The target was a putative tRNA-m1A22 methylase from Lactobacillales.

Target sequence: MDHKQLSKRLERVGEFVPKNAILADIGSDHAYLPANLILNKQIQTAIAGEVVEGPYQSAKHLVAELNLTKQISVRKGDGLEVINSSDNVTAISICGMGGTLIRDILNRGYLQRRLSGKEVLILQANIGEQTLRMWLVDHNYIIENEEIIYENEKTYEIIVAIKSDKNIPLTEEEIMFGPILLKNRTVIFKEKWESELKQDKNILKQLKKSTKDVSQKIADINKKIEMVEEVLK

Starting binder: DFYEFYFAYKDNKEAFIEELKEFLDKLDPEDAEYLLLLALLNDDPEAFKAFLKENPDKMSEEFYDALENFFYYDPDEFVDALESALN

Predicted structure:
């Protein structure tokens, strides 16, 4: 993967970025996504945020090598701290991380007033999407779109969210499975949850053999198994 | 620093998996399986951290910090690494 040919996952994330958006890509991998979008003329300006010196320098080197230093601002900082109100960011992408980490990045940025409420959020958690959906609903975001993708023997979910003046609650099922994914029930969605069901049943079996105090974990996974079985009917 | 260790890991998975195997070999088999179950359940970091505190002398403090943060930053990749190390 590079700035010319993104992974299928990141290519699809890029397709959700509105034309002419001012993008902040948080924890960008070598700034590949923002560089790709600018070279394809989908957007004109972006921020690439990195928390660590190595990735920060790698992104800076790519941006300089491509002569994009006027279009892409590479910034070192933790999560949304790289964004200032004067940047007028209209889209934020956060991809390739655990859902708990993405939630914490969003929550810190929310508390620090780094989220104006004008931004479309384009989020791709590798796992823990339920935690992320809960945070979105709790902060008056509407999940406007979702997609599930298969690549390299893994499935990936993309969540597109916008801020609303209204709180629109989601059911427990919509939080677990995704409100849009649940409506669409694509082949990839069904295959993911069939695989998860097999794994969950195996986890339950192993928990029942454990000498640890796991009674709550057993209850929780039994509930998940029942929900997944119902959705797959 | 830990952040630099984790991001350097993304370029050197084989070395991390070898350290992980060494750590897992020092655990009782039941504890190694339980660590995997905690990771698969995607429990909050406190449950994972509490498990590591019960095994304080198995690896360096820096490696324990690396495990906690690896799971936090990329739980899916951590599960894959852990499964590879358990074989």
């Amino acid at each position: 993967m590079d700035h010319k040919q993104l992974s299928k996952r990141l290519e699809r994330v890029g397709e959700f970025v509105p034309k002419n958006a001012i993008l902040a890509d948080i924890g960008s991998d070598h700034a590949y996504l923002p560089a790709n979008l600018i070279l394809n003329k989908q957007i004109q300006t972006a921020i690439a945020g990195e928390v660590v010196e190595g990735p920060y320098q790698s992104a800076k080197h790519l941006v300089a090598e491509l002569n994009l230093t006027k279009q892409i601002s590479v910034r070192k900082g933790d999560g949304l701290e790289v964004i200032n109100s004067s940047d007028n960011v209209t889209a934020i992408s956060i991809c390739g991380m655990g859902g708990t980490l993405i939630r914490d990045i969003l929550n810190r940025g929310y508390l620090q007033r780094r989220l104006s409420g004008k931004e479309v959020l384009i989020l791709q958690a590798n796992i823990g999407e339920q935690t992320l959906r809960m945070w979105l609903v709790d902060h008056n975001y509407i999940i406007e779109n979702e997609e599930i993708i298969y690549e390299n023997e893994k499935t990936y979910e993309i969540i597109v969210a916008i801020k609303s003046d209204k709180n629109i609650p989601l059911t427990e099922e919509e939080i677990m499975f995704g409100p849009i994914l649940l409506k669409n029930r694509t082949v990839i969605f069904k295959e993911k949850w069939e695989s998860e069901l097999k794994q969950d049943k195996n986890i339950l079996k192993q928990l029942k053999k454990s000498t640890k105090d796991v009674s709550q974990k057993i209850a929780d996974i039994n509930k998940k198994i029942e929900m997944v079985e119902e959705v797959l009917k | 620093d830990f952040y630099e260790f984790y991001f350097a890991y993304k370029d050197n998975k084989e070395a991390f998996i070898e350290e992980l195997k060494e750590f897992l070999d020092k655990l009782d088999p039941e504890d190694a399986e339980y660590l995997l179950l905690l990771a698969l359940l995607n429990d909050d970091p406190e449950a994972f951290k509490a498990f590591l505190k019960e095994n304080p002398d198995k690896m360096s403090e820096e490696f324990y910090d690396a495990l906690e943060n690896f799971f936090y930053y990329d739980p899916d990749e951590f599960v894959d690494a852990l499964e590879s190390a358990l074989n």

Every structure and effect on binding here was a computational prediction, not a measurement.

## Trial 1

The starting binder, our first template, received Glu4→Met, Glu30→Met and Asp76→Gly. On the target, Glu4 had grazed Val52, Glu30 had hydrogen-bonded to Thr211, and Asp76 had rested against Asn126 and Ile127 while forming a salt bridge with Lys154.

The prediction was that this variant might well bind far less tightly than the template. It could not be placed reliably, perhaps because two polar anchors had gone together.

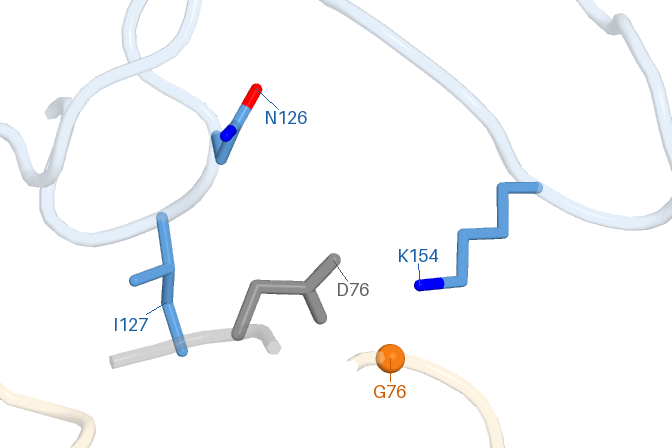
Asp76→Gly near target Asn126, Ile127 and Lys154, with the old side chain gray, the new orange and target residues blue. These views use one predicted model apiece and draw its polar contacts as dashes; the text follows the consensus of the predictions, so the two can differ.

## Trial 2

Next came Phe7→Trp, Leu41→Lys and Asp80→Glu. Phe7 had touched the target's Val52 and Pro55, Leu41 its Ile203 and Lys217, and Asp80 its Lys154.

The computed verdict was a probable wash, so the template stayed. In a shifted pose, positions 7 and 41 lost their packing, but Glu80 kept the salt bridge and binder Asp28 gained one with target Lys212, possibly compensating.

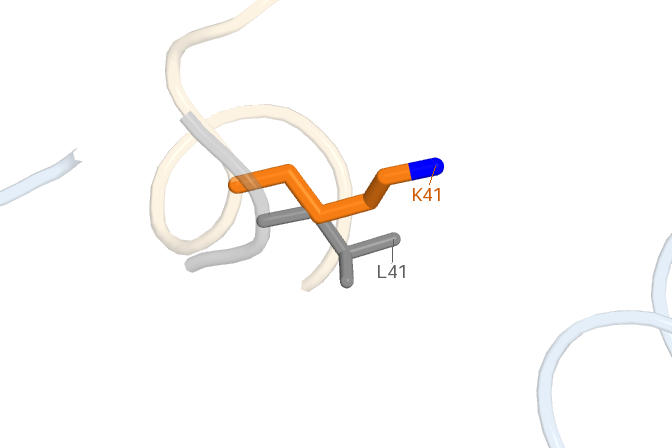
Leu41→Lys, with no target residue near enough to draw.

## Trial 3

This trial combined Glu30→Asp, Leu41→Val and Tyr73→Asn. Glu30 and Leu41 had the contacts just described; Tyr73 had leaned on target Leu101 and shared a backbone hydrogen bond with target Gly98.

With these replacements, the complex was expected to form far less readily. No dependable pose emerged. All three side chains were shorter and may have lacked the necessary reach.

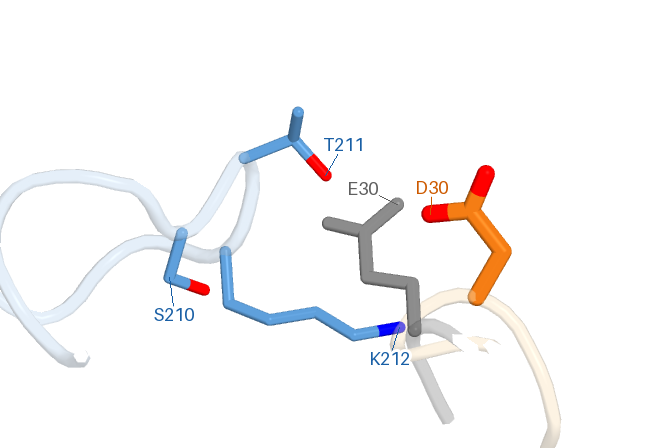
Glu30→Asp near target Ser210, Thr211 and Lys212.

## Trial 4

Glu4→Val and Glu30→Ser revisited the positions facing target Val52 and Thr211, alongside Tyr72→Asn. That tyrosine had covered the target's Thr100 and Leu101 and hydrogen-bonded to its Asp104.

When these entered the template, predicted binding was greatly weakened. The pose was uncertain, so losing the ring's packing was only a plausible cause.

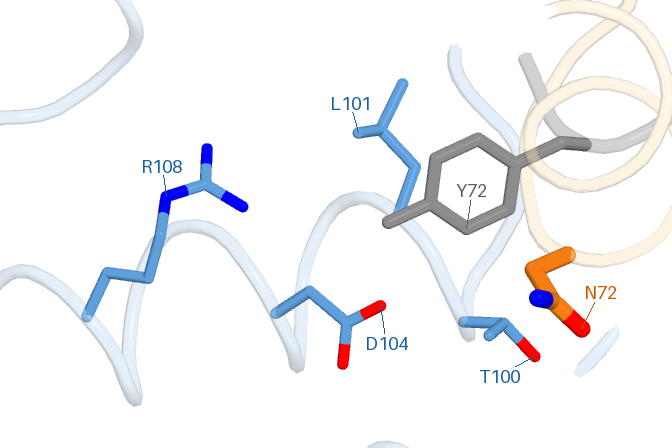
Tyr72→Asn near target Thr100, Leu101, Asp104 and Arg108.

## Trial 5

Glu33→Leu, Tyr34→Asp and Leu40→Arg all fell in the binder's third helix. Glu33 had skimmed the target's Gln206, Tyr34 had lain against its Lys212 and Val214, and Leu40 against its Ile203.

As modelled, this variant might well bind far more tightly, and it became the template. The pose shifted: Leu33 settled on target Gln206 and Leu207, and Asp34 paired with target Lys217. Arg40 kept the Ile203 contact and formed salt bridges with target Glu196 and Asp200, despite the nearby positive Lys224. Better matching of charge and hydrophobic surface probably helped, though no replacement was tested alone.

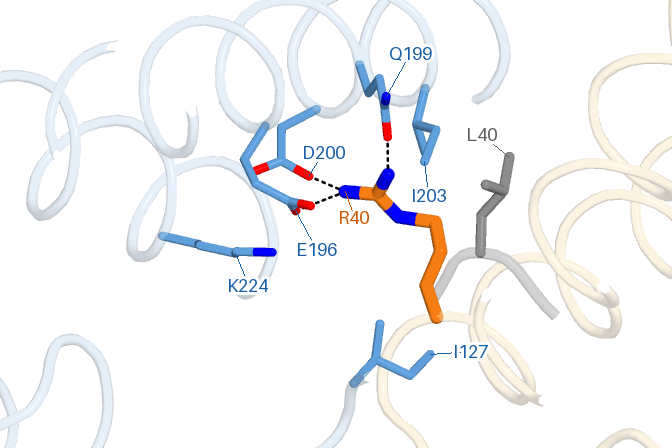
Leu40→Arg among target Ile127, Glu196, Gln199, Asp200, Ile203 and Lys224.

## Trial 6

Leu33→Glu and Asp34→Tyr restored the original residues opposite target Gln206, Leu207 and Lys217, while Asp76→Glu lengthened the acid touching target Asn126 and Lys154.

The computed verdict was a probable large impairment. Glu33 missed Leu207, and Tyr34 met Lys217 without a salt bridge. Glu76 kept its own bridge and added a hydrogen bond to target Tyr156. This suggested that Leu33 or Asp34 mattered, although Glu76 could have shared the blame.

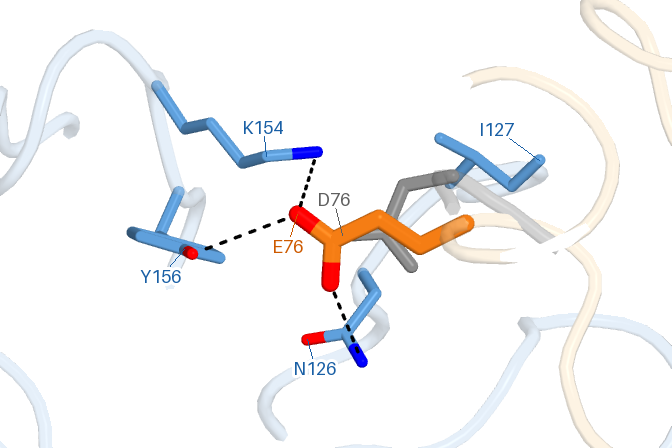
Asp76→Glu near target Asn126, Ile127, Lys154 and Tyr156.

## Trial 7

Then came Pro45→Leu, Pro75→Phe and Asp76→Ser. Pro45 had contacted the target's Thr100, Pro75 its Gly98 and Ile127, and Asp76 its Asn126 and Lys154.

So altered, the binder was predicted to form its complex much less readily, and it had no reliable placement. Phenylalanine may have crowded the target's loops, and serine offered the lysine no opposite charge.

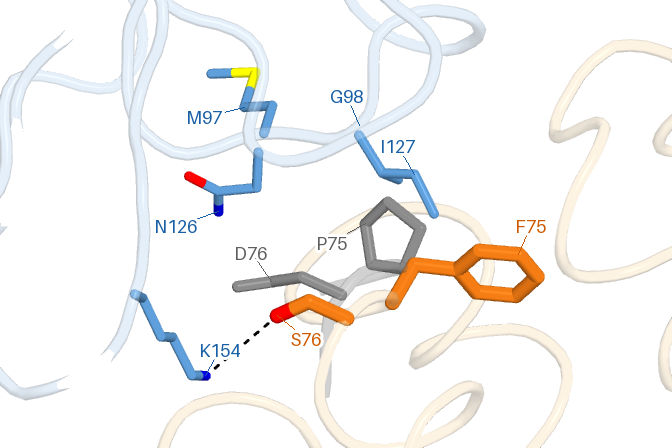
Asp76→Ser and Pro75→Phe near target Met97, Gly98, Asn126, Ile127 and Lys154.

## Trial 8

The replacements were Phe2→Lys, Leu27→Ile and Leu41→Gln. The first two sat in loops without steady target contact; Leu41 by now only brushed target Gly128.

When they were introduced, predicted binding improved, and this became the template. Their own contacts were unchanged and did not explain the gain. Elsewhere, Glu30 regained hydrogen bonds to target Thr211, and Asp31 its salt bridge with target Lys212, suggesting an indirect effect.

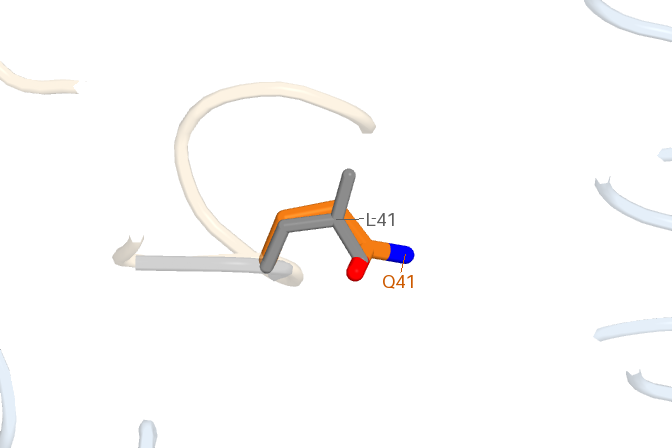
Leu41→Gln, with no target residue within drawing range.

## Trial 9

Glu22→Ala, Pro29→Arg and Ala39→Val followed. Of the old residues, only Ala39 had reached the target, lightly, at Ile127.

By the prediction, this variant might well bind as tightly as the template, which was retained. Arg29 grazed target Gln206, Asn42 gained a backbone hydrogen bond to target Thr131, and Glu30 lost a bond to target Thr211. These small changes may have cancelled out.

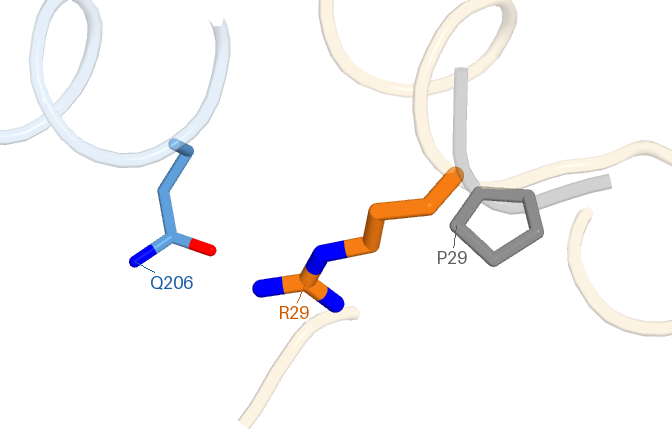
Pro29→Arg beside target Gln206.

## Trial 10

Leu36→Glu, Asp44→Trp and Val79→Thr changed residues that had just skimmed target Ile203, Thr100 and Ile127, respectively.

The modelled result was a probable impairment, and a large one. Glu36 pressed against Ile203, Trp44 found no steady partner, and binder Phe7 and Glu30 lost contacts with target Val52 and Thr211. Putting a charge against a hydrophobic side chain may have been costly.

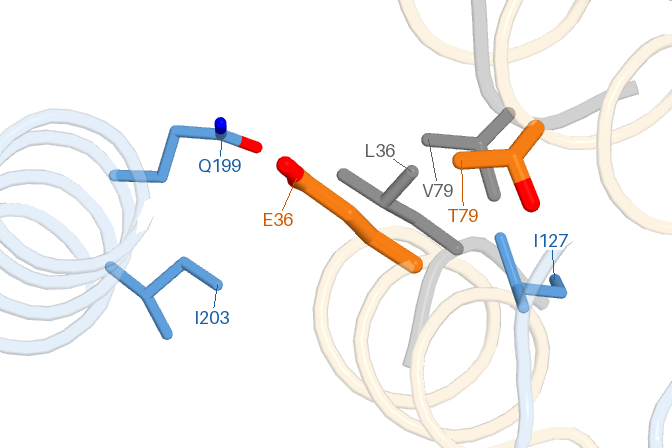
Leu36→Glu and Val79→Thr near target Ile127, Gln199 and Ile203.

## Trial 11

Next were Glu30→Asn, Leu37→Gly and Asp43→His. Glu30 had held the target's loop from Ser210 to Lys212, Leu37 had touched its Ile203, and Asp43 its Thr131.

With these replacements, the complex was expected to form less readily. Asn30 reached only Ser210, and Gly37 lost contact. His43 made hydrogen bonds to target Thr100, Arg103 and Thr131, apparently without offsetting those losses. Glycine may also have loosened the helix.

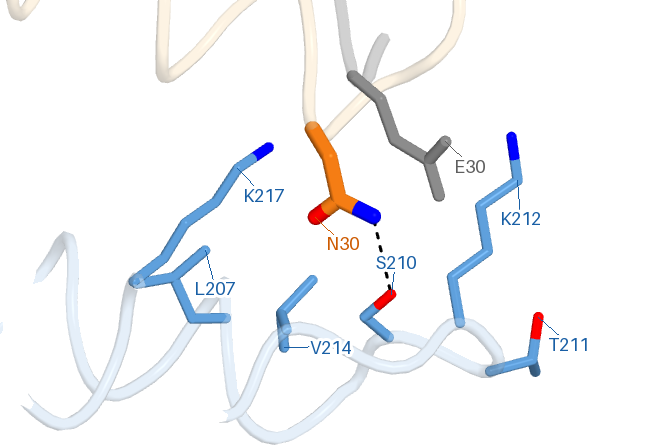
Glu30→Asn near target Ser210, Thr211 and Lys212.

## Trial 12

This trial brought Ala39→Trp, Pro45→Gln and Tyr73→Met. Ala39 had brushed target Ile127, while Pro45 and Tyr73 had rested on target Thr100 and Leu101, respectively.

Once these were in the template, computed binding was sharply weakened. No trustworthy pose showed why, though tryptophan may have been too bulky for an alanine's space.

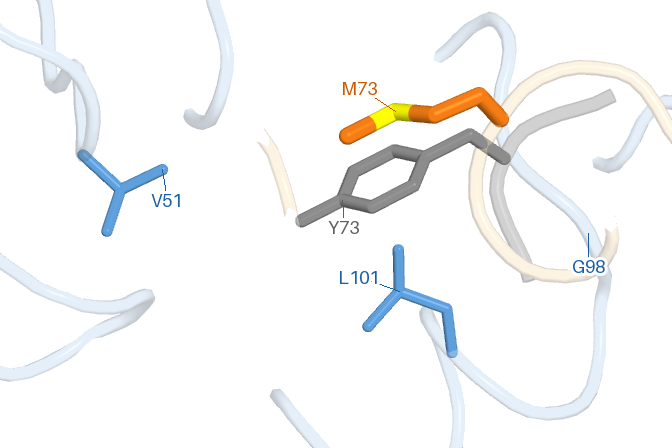
Tyr73→Met near target Val51, Gly98 and Leu101.

## Trial 13

Tyr3→Ile, Arg40→Tyr and Glu77→Gln came together. Tyr3 had touched the target's Val52, Arg40 had paired with its Glu196 and Asp200, and Glu77 had grazed its Lys154.

The prediction was that this variant might well bind much less tightly. Ile3 still met Val52, and Tyr40 hydrogen-bonded to both acids and to target Gln199 and Lys224. Those bonds were probably a poor substitute for arginine's salt bridges.

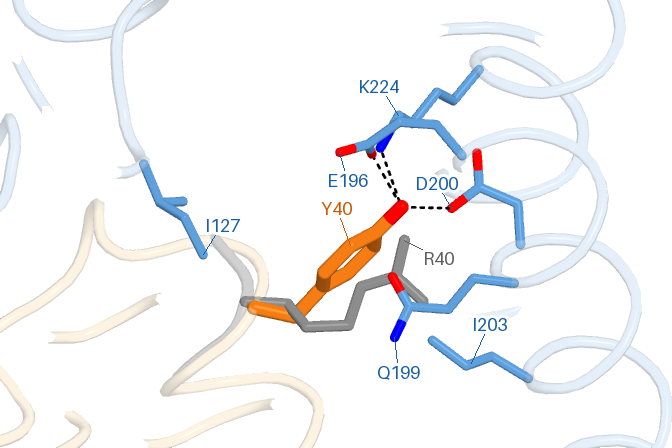
Arg40→Tyr among target Glu196, Gln199, Asp200, Ile203 and Lys224.

## Trial 14

Glu30→Gln, Tyr73→Gln and Asp80→Gln each installed an amide. Glu30 had gripped the target's Ser210 to Lys212 loop, Tyr73 had covered its Leu101, and Asp80 had just reached its Lys154.

The computed verdict was a probable impairment. Gln30 bonded only to Ser210, and Gln73 made merely glancing contacts. Since glutamine matches glutamate in length, charge may have mattered at position 30.

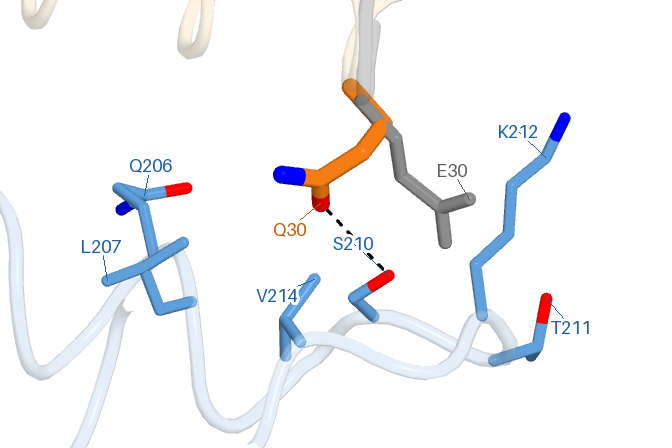
Glu30→Gln near target Ser210, Thr211 and Lys212.

## Trial 15

The replacements were Asp31→Leu, Ala39→Val and Phe71→Leu. Asp31 had formed a salt bridge with target Lys212; the others had skimmed target Ile127 and Thr100.

After these changes, the complex was predicted to form far less readily. None of the new residues held steady target contact. Val39 had been tolerated in trial 9, so suspicion fell on the lost bridge or on a structural role for Phe71.

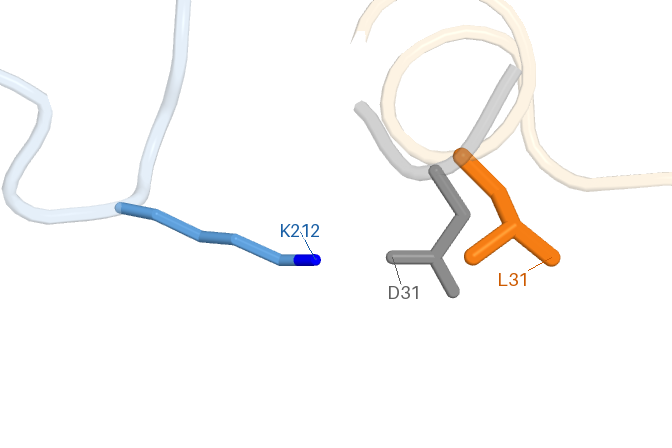
Asp31→Leu beside target Lys212.

## Trial 16

Tyr73→Gln, Asp76→Glu and Val79→Thr were combined. Tyr73 had leaned on the target's Leu101, Asp76 had engaged its Asn126 and Lys154, and Val79 had brushed its Ile127.

When these were introduced, modelled binding was weakened. Gln73 and Thr79 kept their neighbours, but Glu76 lay against Ile127 and Lys154 without a salt bridge, which binder Asp80 supplied instead. The longer acid may have fitted less well.

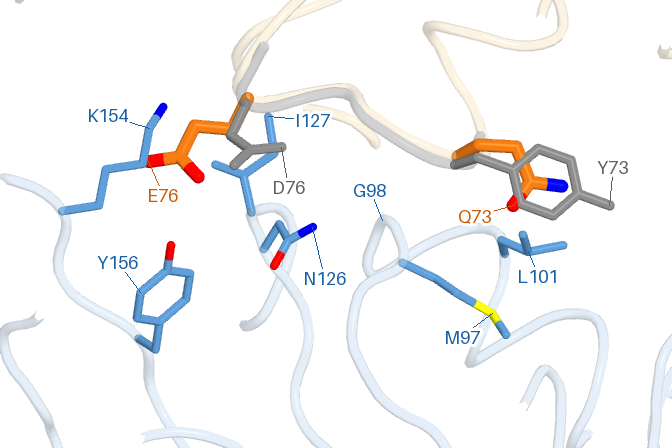
Tyr73→Gln and Asp76→Glu near target Leu101, Asn126, Ile127 and Lys154.

## What the predictions favored

The best design came from trial 8 and was predicted to bind far better than the start. It carried Glu33→Leu, Tyr34→Asp and Leu40→Arg, plus Phe2→Lys, Leu27→Ile and Leu41→Gln.

Final binder: DKYEFYFAYKDNKEAFIEELKEFLDKIDPEDALDLLLLARQNDDPEAFKAFLKENPDKMSEEFYDALENFFYYDPDEFVDALESALN

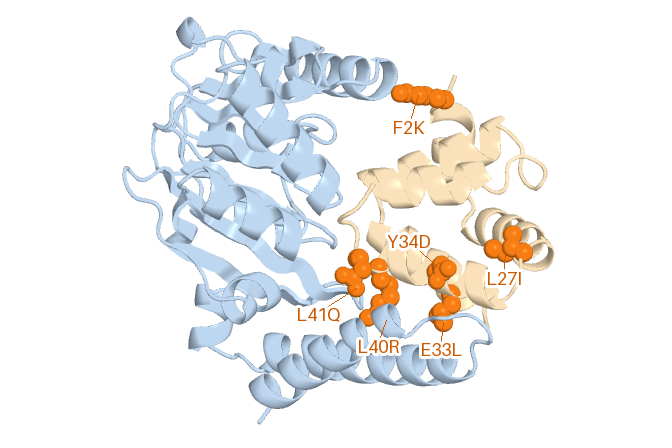
The final complex, with the target pale blue, the binder pale orange and side chains that differ from the start as orange spheres.

Because replacements came in groups, the lessons for single positions remained inferences. The predictions favored a third helix that matched the target's changing surface. At one end, binder Asp28, Asp31 and Asp34 met target Lys212 and Lys217, while Glu30 hydrogen-bonded to target Ser210 and Thr211. In the middle, Leu33 and Leu37 covered the hydrophobic patch around target Ile203. At the other end, positive Arg40 met target Glu196 and Asp200.

Beyond that helix, they favored keeping Pro45, Tyr72, Tyr73 and Pro75 against target Gly98, Thr100, Leu101 and Ile127, with the short acid Asp76 facing target Lys154. Binder positions 7 and 41 appeared more forgiving. The changes to avoid were those seen only in variants predicted to bind worse: replacing Glu30, Tyr73 or Asp76, removing the charge at 31, 34 or 40, or trading the leucines near target Ile203 for an acid or glycine.